# Working through replacements in a nanobody against a DUF2007 protein

The target is a DUF2007 domain-containing protein from unclassified Bacteroidota.

Target sequence: MEHNWTKVFTTTNPIEAEIILSMLHEHDIEAVEMNKRDSSYLAFGTVEVYCPAEKAITALHLINNNDLI

Starting nanobody, numbered sequentially along the chain: QVQLVESGGGLVQPGGSLRLSCAASGSISNILLVGWYRQAPGEQRESVASMPRLGYKFYADSVKGRFTISRDNAKNTVALQMNSLKPEDTAVYYCHALLDEDDEPAEYWGQGTQVTVSS

Here is the predicted structure of the unmutated complex.
Amino acid sequence: MEHNWTKVFTTTNPIEAEIILSMLHEHDIEAVEMNKRDSSYLAFGTVEVYCPAEKAITALHLINNNDLI
Amino acid sequence: QVQLVESGGGLVQPGGSLRLSCAASGSISNILLVGWYRQAPGEQRESVASMPRLGYKFYADSVKGRFTISRDNAKNTVALQMNSLKPEDTAVYYCHALLDEDDEPAEYWGQGTQVTVSS
């Protein structure tokens, strides 16, 4: 039984992360974000989006065909 | 570490209702998502309902309109209201939490509570 959460998107732009998260949610994919921005010295760091491993391929297809970013 | 404890399971007739509760203890400040899974004998564990940090609710198609997930952050509890129960809902129900631990997602599971719906 797979319970792993897999990173499907990384960005330094939190607006992009919010758009991706909302799109995945609209497609009934449980997605969460992890904000790693407090470690950035010259930039604000990254925001990462994770989803269940079983949905990762679908999530990547949706992300790769997304016109919003 | 986080510990999750379920309660509220039991035996109920078809058409009845149960309310499951999950109490979380320990270091819970970085919860990313909470939810409920279930597993019937001989079946894979499946997601029933979940709630990312922002309160968006997800439901399996088989329970939409009948089950409602909610949480009380002040009491660190998550609930699953199960209405119009069917024999097919018979399973062990597990509380689930996803946490940000040292910049990695970490999953925590309760020990489960049995729900039996019998005619």

Every structure and outcome here is a computed view of the interface, and none has been measured in a lab.

## Step 1: Glu107 to Asn

The binder's Glu107, in CDR3, rests against target His3 and Trp5 and hydrogen bonds to the tryptophan. The Asn variant is predicted to enhance affinity and becomes the best design so far.

Asn107 keeps that bond and adds one to the target's His3 backbone, while binder Tyr37 also bonds to His3. A neutral amide can donate as well as accept hydrogen bonds, which probably suits this spot better than a carboxylate.

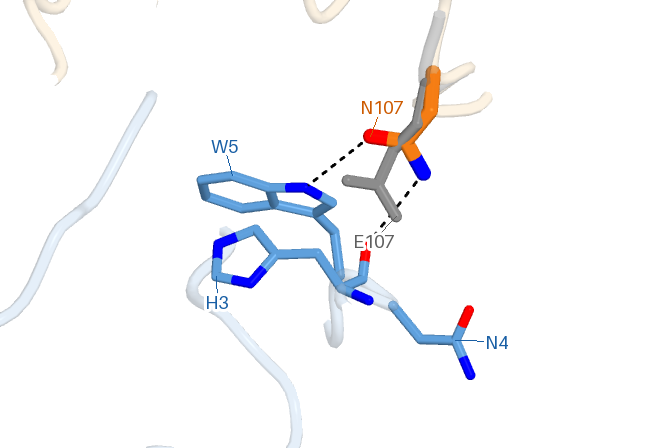
Glu107 to Asn, with the old side chain in gray, the new one in orange, and target His3, Asn4 and Trp5 in blue. Each close-up shows one of several predicted models, with close polar atoms joined by dashes; only those that persist from model to model count as bonds in the text.

## Step 2: Phe58 to Ile, Pro105 to Ala, Asn107 to Asp

In CDR2, Phe58 covers target His25, Asp28, Ile29 and Glu30. In CDR3, Pro105 meets target Trp5, Met34 and Tyr50, and Asn107 bonds to His3 and Trp5. With these replacements, the complex is expected to form less readily.

Ile58 loses target Ile29, Ala105 only grazes Met34, and Asp107 bonds to the Glu2 backbone instead. Thinner packing may be the cause, though no replacement is tested alone.

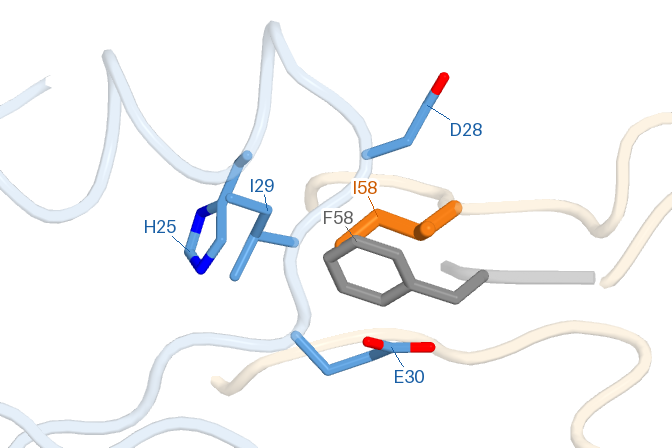
Phe58 to Ile beside target His25, Asp28, Ile29 and Glu30.

## Step 3: Tyr56 to Thr, Asn107 to Gln

Tyr56 in CDR2 leans on target His25, and Asn107 bonds to target His3 and Trp5. Here the pair raises predicted binding, and both replacements are carried forward.

Thr56 stays against target His25 and adds a hydrogen bond to it. Gln107 keeps the His3 backbone bond but drops the one to Trp5, while binder Asp103 and Glu104 pick up target Tyr50. The benefit could come from either loop.

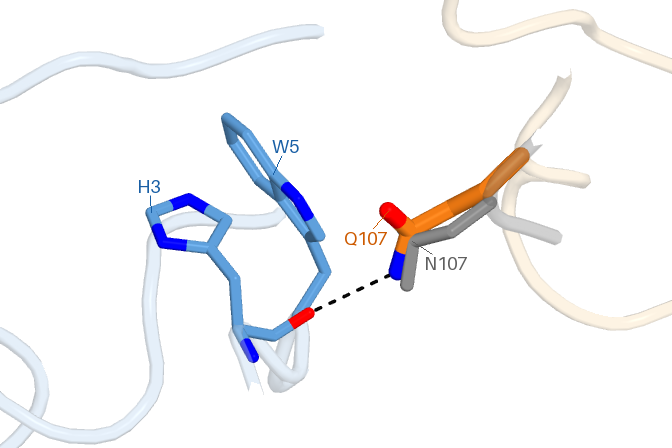
Asn107 to Gln beside target His3 and Trp5.

## Step 4: Leu33 to Phe

Leu33 in CDR1 sits against target Trp5 and Val32. Phe is unfavorable for modelled binding, so Leu stays.

The ring keeps both partners and reaches target Glu30, but binder Gln107 loses its His3 bond, Glu104 leaves Tyr50, and framework Lys64 loses its salt bridge to target Asp28. The extra bulk seems to unsettle the wider interface.

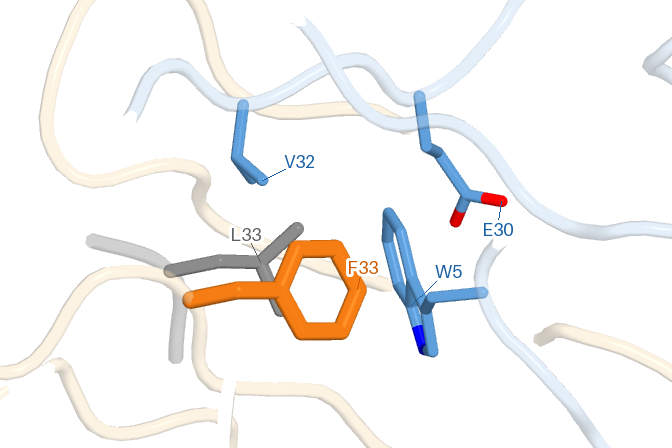
Leu33 to Phe with target Trp5, Glu30 and Val32.

## Step 5: Phe58 to Leu, Gln107 to Asn

Binder Phe58 spans target His25 and Asp28 through Glu30, while Gln107 holds the target's His3 backbone. The variant is computed to be roughly affinity-neutral and is not kept.

Leu58 touches only target His25 and Glu30, whereas Asn107 restores the bond to Trp5. The effects may cancel, or each may simply be small.

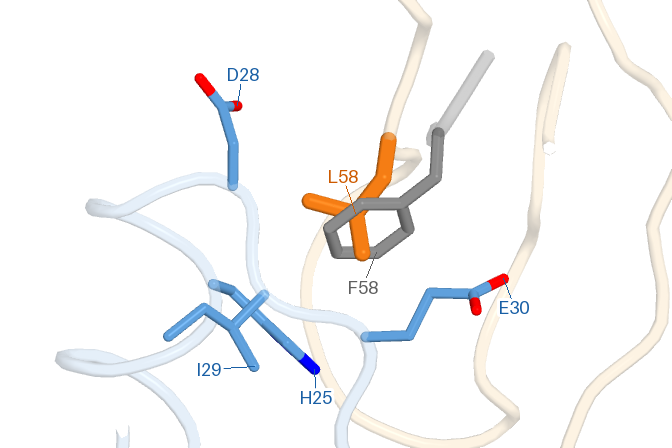
Phe58 to Leu with target His25, Asp28, Ile29 and Glu30.

## Step 6: Leu32 to Met, Pro52 to Ala, Asp102 to Glu

Leu32 in CDR1 touches target Val32, Pro52 in CDR2 touches target His25, and Asp102 in CDR3 has a backbone hydrogen bond with target Lys36. If the binder takes these replacements, the complex is predicted to form less readily.

Met32 adds target Met34, but Ala52 and Glu102 hardly reach the target. Those losses plausibly outweigh the added packing.

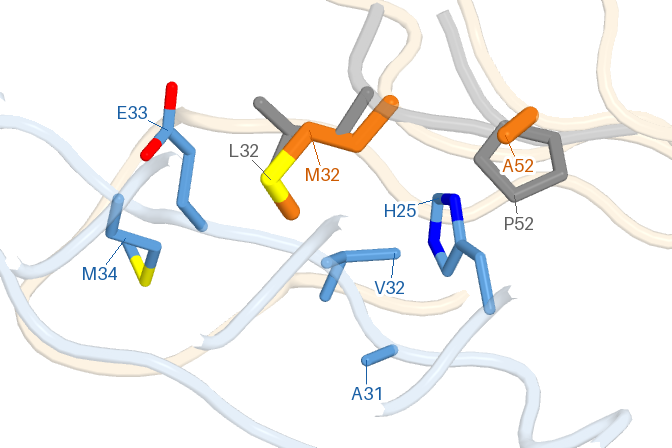
Leu32 to Met and Pro52 to Ala near target His25, Val32 and Met34.

## Step 7: Phe58 to Arg

The binder's Phe58 ring lies across target His25, Ile29 and the acidic Asp28 and Glu30. Here Arg lowers predicted binding.

Arg58 forms salt bridges with both acids and bonds to the target's His25 backbone. However, it gives up Ile29, binder Pro52 leaves His25, and binder Lys64 loses Asp28. Surface salt bridges compete with water, so they may not repay the loss of a broad hydrophobic contact.

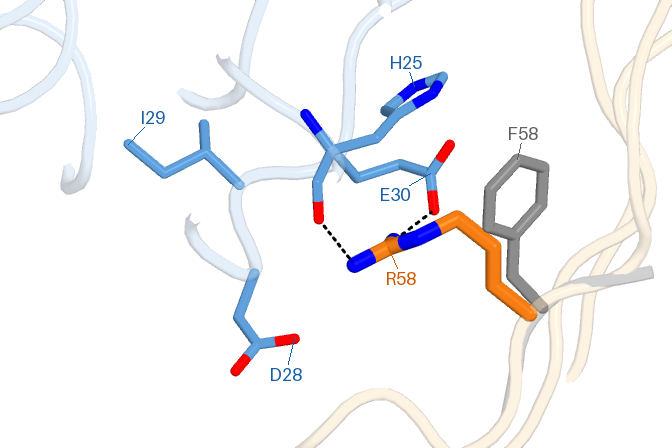
Phe58 to Arg near target His25, Asp28, Ile29 and Glu30, with the old binder overlaid on the new pose.

## Step 8: Leu32 to Trp, Phe58 to Asn, Asp103 to Trp

Binder Leu32 meets target Val32, Phe58 covers the patch around target Ile29, and Asp103 in CDR3 makes backbone hydrogen bonds with target Lys36 and Tyr50. The combination is strongly unfavorable for predicted binding.

The binder can no longer be placed reliably, so contacts cannot explain the result. Crowding by the tryptophans and a small polar residue at 58 are both possible causes.

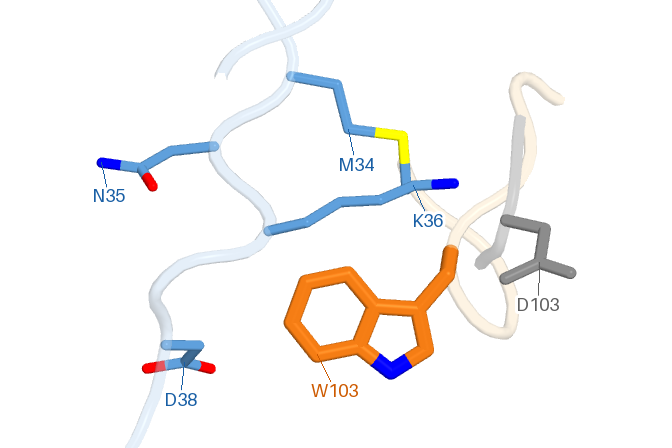
Asp103 to Trp with target Met34, Asn35, Lys36 and Asp38.

## Step 9: Leu54 to Thr, Phe58 to Asn, Glu104 to Phe

Leu54 in CDR2 just brushes target Leu21, Phe58 covers its usual patch, and Glu104 in CDR3 rests on target Tyr50. This variant is predicted to reduce affinity sharply.

Again the pose is too uncertain to read. Sharing Asn58 with step 8 makes that replacement a suspect, but neither step isolates it.

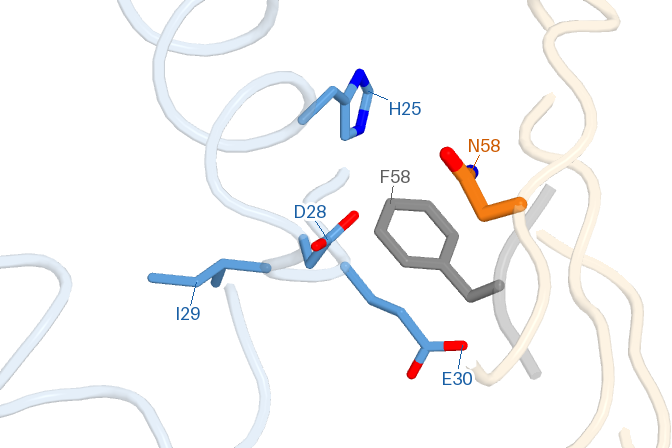
Phe58 to Asn with target His25, Asp28, Ile29 and Glu30.

## Step 10: Leu32 to Tyr, Leu54 to Pro

Binder Leu32 contacts target Val32, and Leu54 skims target Leu21. After these replacements, the complex is expected to form far less readily.

Tyr32 spreads over target Val32, Glu33 and Met34, Pro54 has no lasting contact, and binder Arg53 finds target Glu18, Leu21 and Ser22. Meanwhile, binder Lys64, Asp100 and Asp103 lose their links to Asp28, Met34 and Tyr50, respectively. The larger ring or the stiffer backbone may pull the binder out of register.

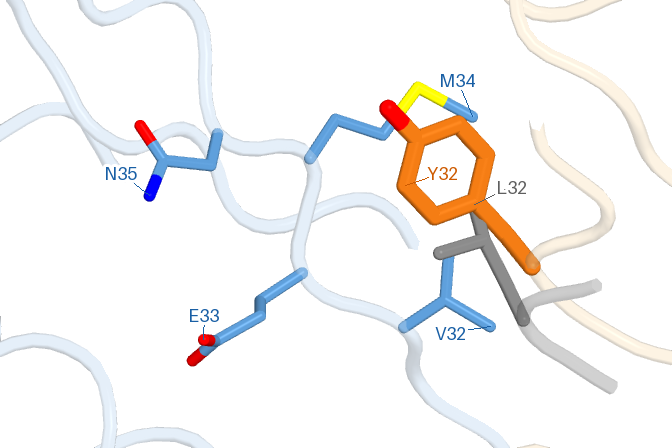
Leu32 to Tyr beside target Val32, Glu33, Met34 and Asn35.

## Step 11: Leu32 to Pro, Ser50 to Leu, Asp103 to Ala

Binder Leu32 touches target Val32, Ser50 in CDR2 hydrogen bonds to target Glu30, and Asp103 has backbone bonds with target Lys36 and Tyr50. Here modelled binding holds about steady, and the best design so far stands.

Pro32 shifts to target Met34, Leu50 lies against Glu30, and Ala103 loses regular contact. A new salt bridge from binder Asp100 to target Lys36 may compensate.

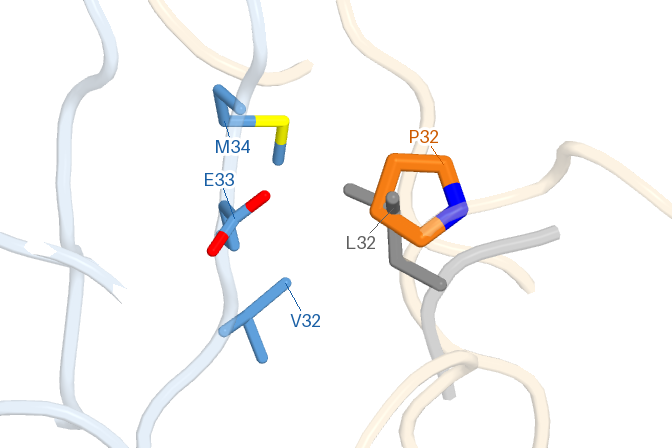
Leu32 to Pro beside target Val32, Glu33 and Met34.

## Step 12: Leu98 to Phe, Asp102 to Tyr, Glu104 to Asp

Within CDR3, Leu98 sits on target Trp5 and Val32, Asp102 has its backbone bond with Lys36, and Glu104 meets Tyr50. The set is highly unfavorable for computed binding.

Phe98 adds target Tyr50, but binder Asp103 and Asp104 lose it, and Tyr102 merely grazes target Ser39. The loop's hold on Lys36 and Tyr50 appears to be disrupted.

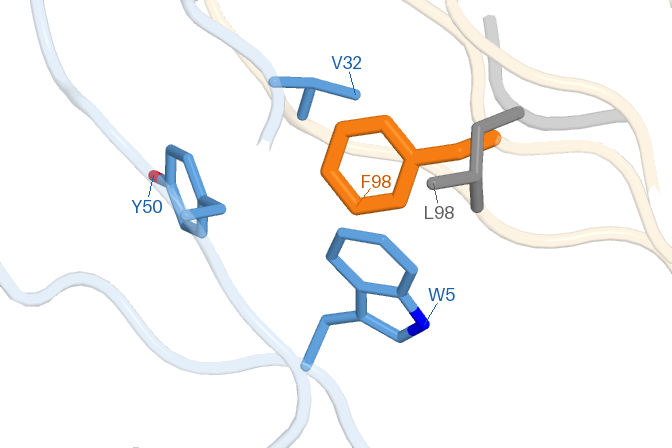
Leu98 to Phe with target Trp5, Val32 and Tyr50.

## Step 13: Leu98 to Phe, Asp102 to Asn

Binder Leu98 again starts on target Trp5 and Val32, and Asp102 on target Lys36. The variant is predicted to reduce affinity.

Phe98 extends to target Met34 and Tyr50, yet Asn102 has no stable partner, and binder Asp103 and Glu104 lose Tyr50. The ring may displace its loop neighbors, although position 102 changes in both Phe98 variants and could also be responsible.

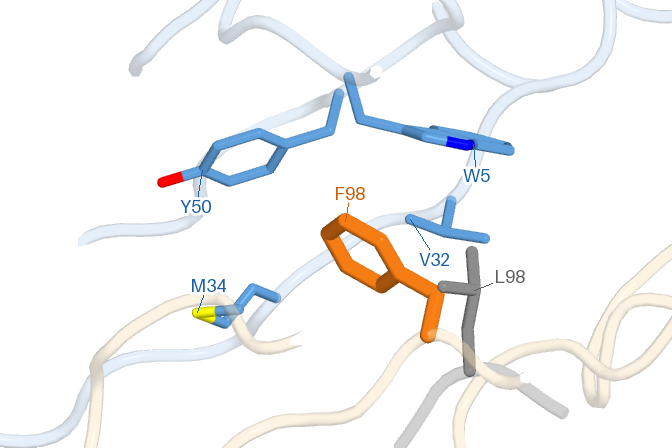
Leu98 to Phe with target Trp5, Val32, Met34 and Tyr50.

## Step 14: Ile28 to Val, Leu54 to Asn, Asp100 to Pro

Ile28 in CDR1 has no regular target contact, Leu54 brushes target Leu21, and Asp100 in CDR3 rests on target Met34. With these replacements, the complex is expected to form more readily, making this the best design so far.

Asn54 gains a hydrogen bond to target His25, Pro100 stays on Met34, and Val28 remains uninvolved. The new bond and a stiffer CDR3 are both plausible contributors, but they cannot be separated here.

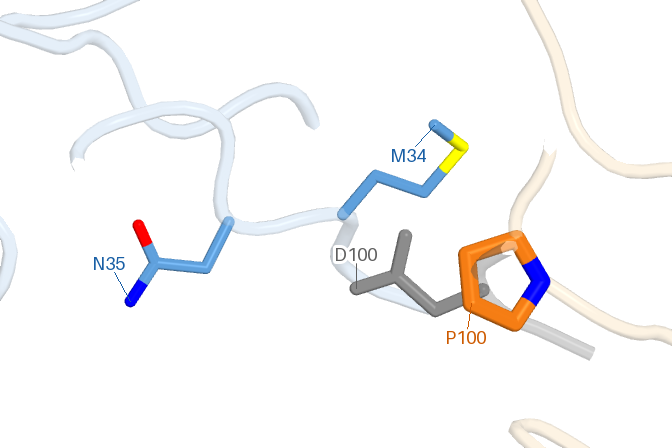
Asp100 to Pro beside target Met34 and Asn35.

## Step 15: Leu33 to Ile

Binder Leu33 still lies against target Trp5 and Val32. Here Ile keeps predicted binding about level and is not adopted.

Ile33 retains both partners and adds target Glu30, as Phe did, but without the losses elsewhere. That suggests the site accepts a different shape at the same size.

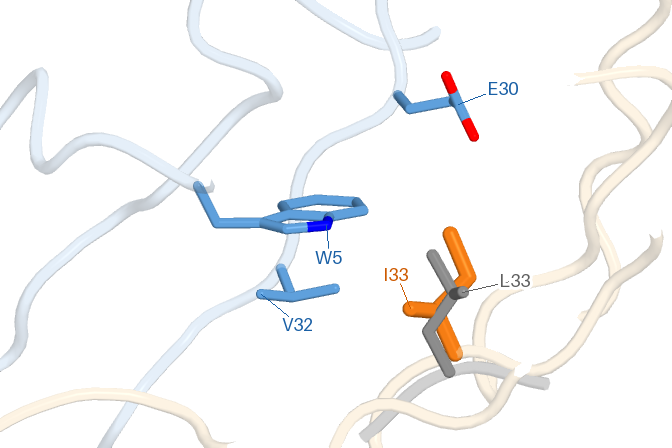
Leu33 to Ile with target Trp5, Glu30 and Val32.

## Step 16: Ser29 to Ala, Leu33 to Ile, Phe58 to Leu

Ser29 in CDR1 makes no lasting contact, Leu33 meets target Trp5 and Val32, and Phe58 covers the patch around target Ile29. The set is essentially neutral for modelled binding and is not carried forward.

Ala29 stays uninvolved, Ile33 adds target Glu30, and Leu58 loses Asp28 and Ile29. As in step 5, leucine seems to preserve enough hydrophobic cover at 58.

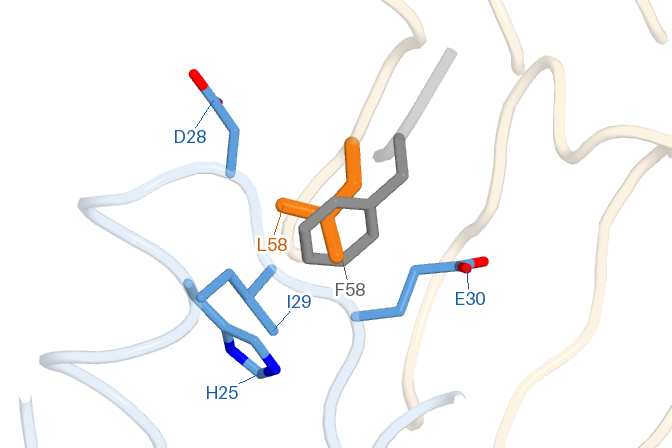
Phe58 to Leu beside target His25, Asp28, Ile29 and Glu30.

## The resulting design and what the target wants

The overall best design comes from step 14 and is predicted to bind far better than the start, with a confidently modelled interface. It carries Ile28 to Val, Leu54 to Asn, Tyr56 to Thr, Asp100 to Pro and Glu107 to Gln.

Final sequence: QVQLVESGGGLVQPGGSLRLSCAASGSVSNILLVGWYRQAPGEQRESVASMPRNGTKFYADSVKGRFTISRDNAKNTVALQMNSLKPEDTAVYYCHALLPEDDEPAQYWGQGTQVTVSS

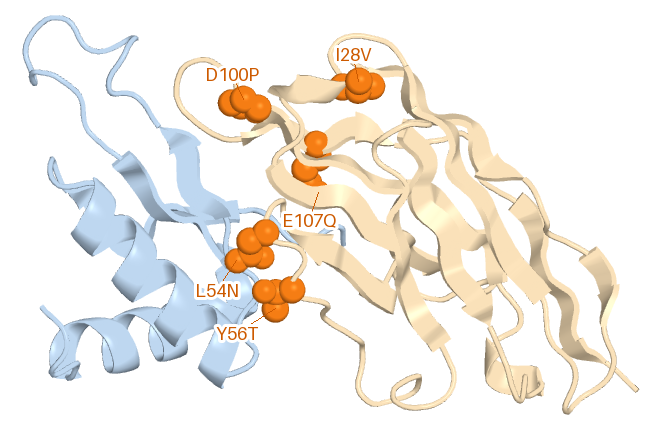
The whole final complex, with the target in pale blue, the binder in pale orange and the side chains that differ from the start as orange spheres.

The predictions favor medium aliphatic side chains at binder positions 33 and 98, against target Trp5 and Val32. At binder 58 they favor Phe across target His25 and Asp28 through Glu30, with Leu tolerated in combination.

Around that core, they favor neutral polar side chains: an amide at binder 107 for the target's His3 backbone, and Asn54 and Thr56 beside Pro52 at target His25. In CDR3, the favored arrangement puts Pro100 and Pro105 on target Met34, with Asp103 making backbone bonds to Lys36 and Tyr50 and Glu104 resting on Tyr50. Of the gains, only the amide at 107 is tested alone.

The clearest things to avoid in the binder are Phe at 33 and Arg at 58. Combined replacements also cast doubt on Asn at 58, aromatic rings at 32 or 98, and replacing Asp102. Overall, the predictions favor adding hydrogen bonds where they leave the core packing largely in place.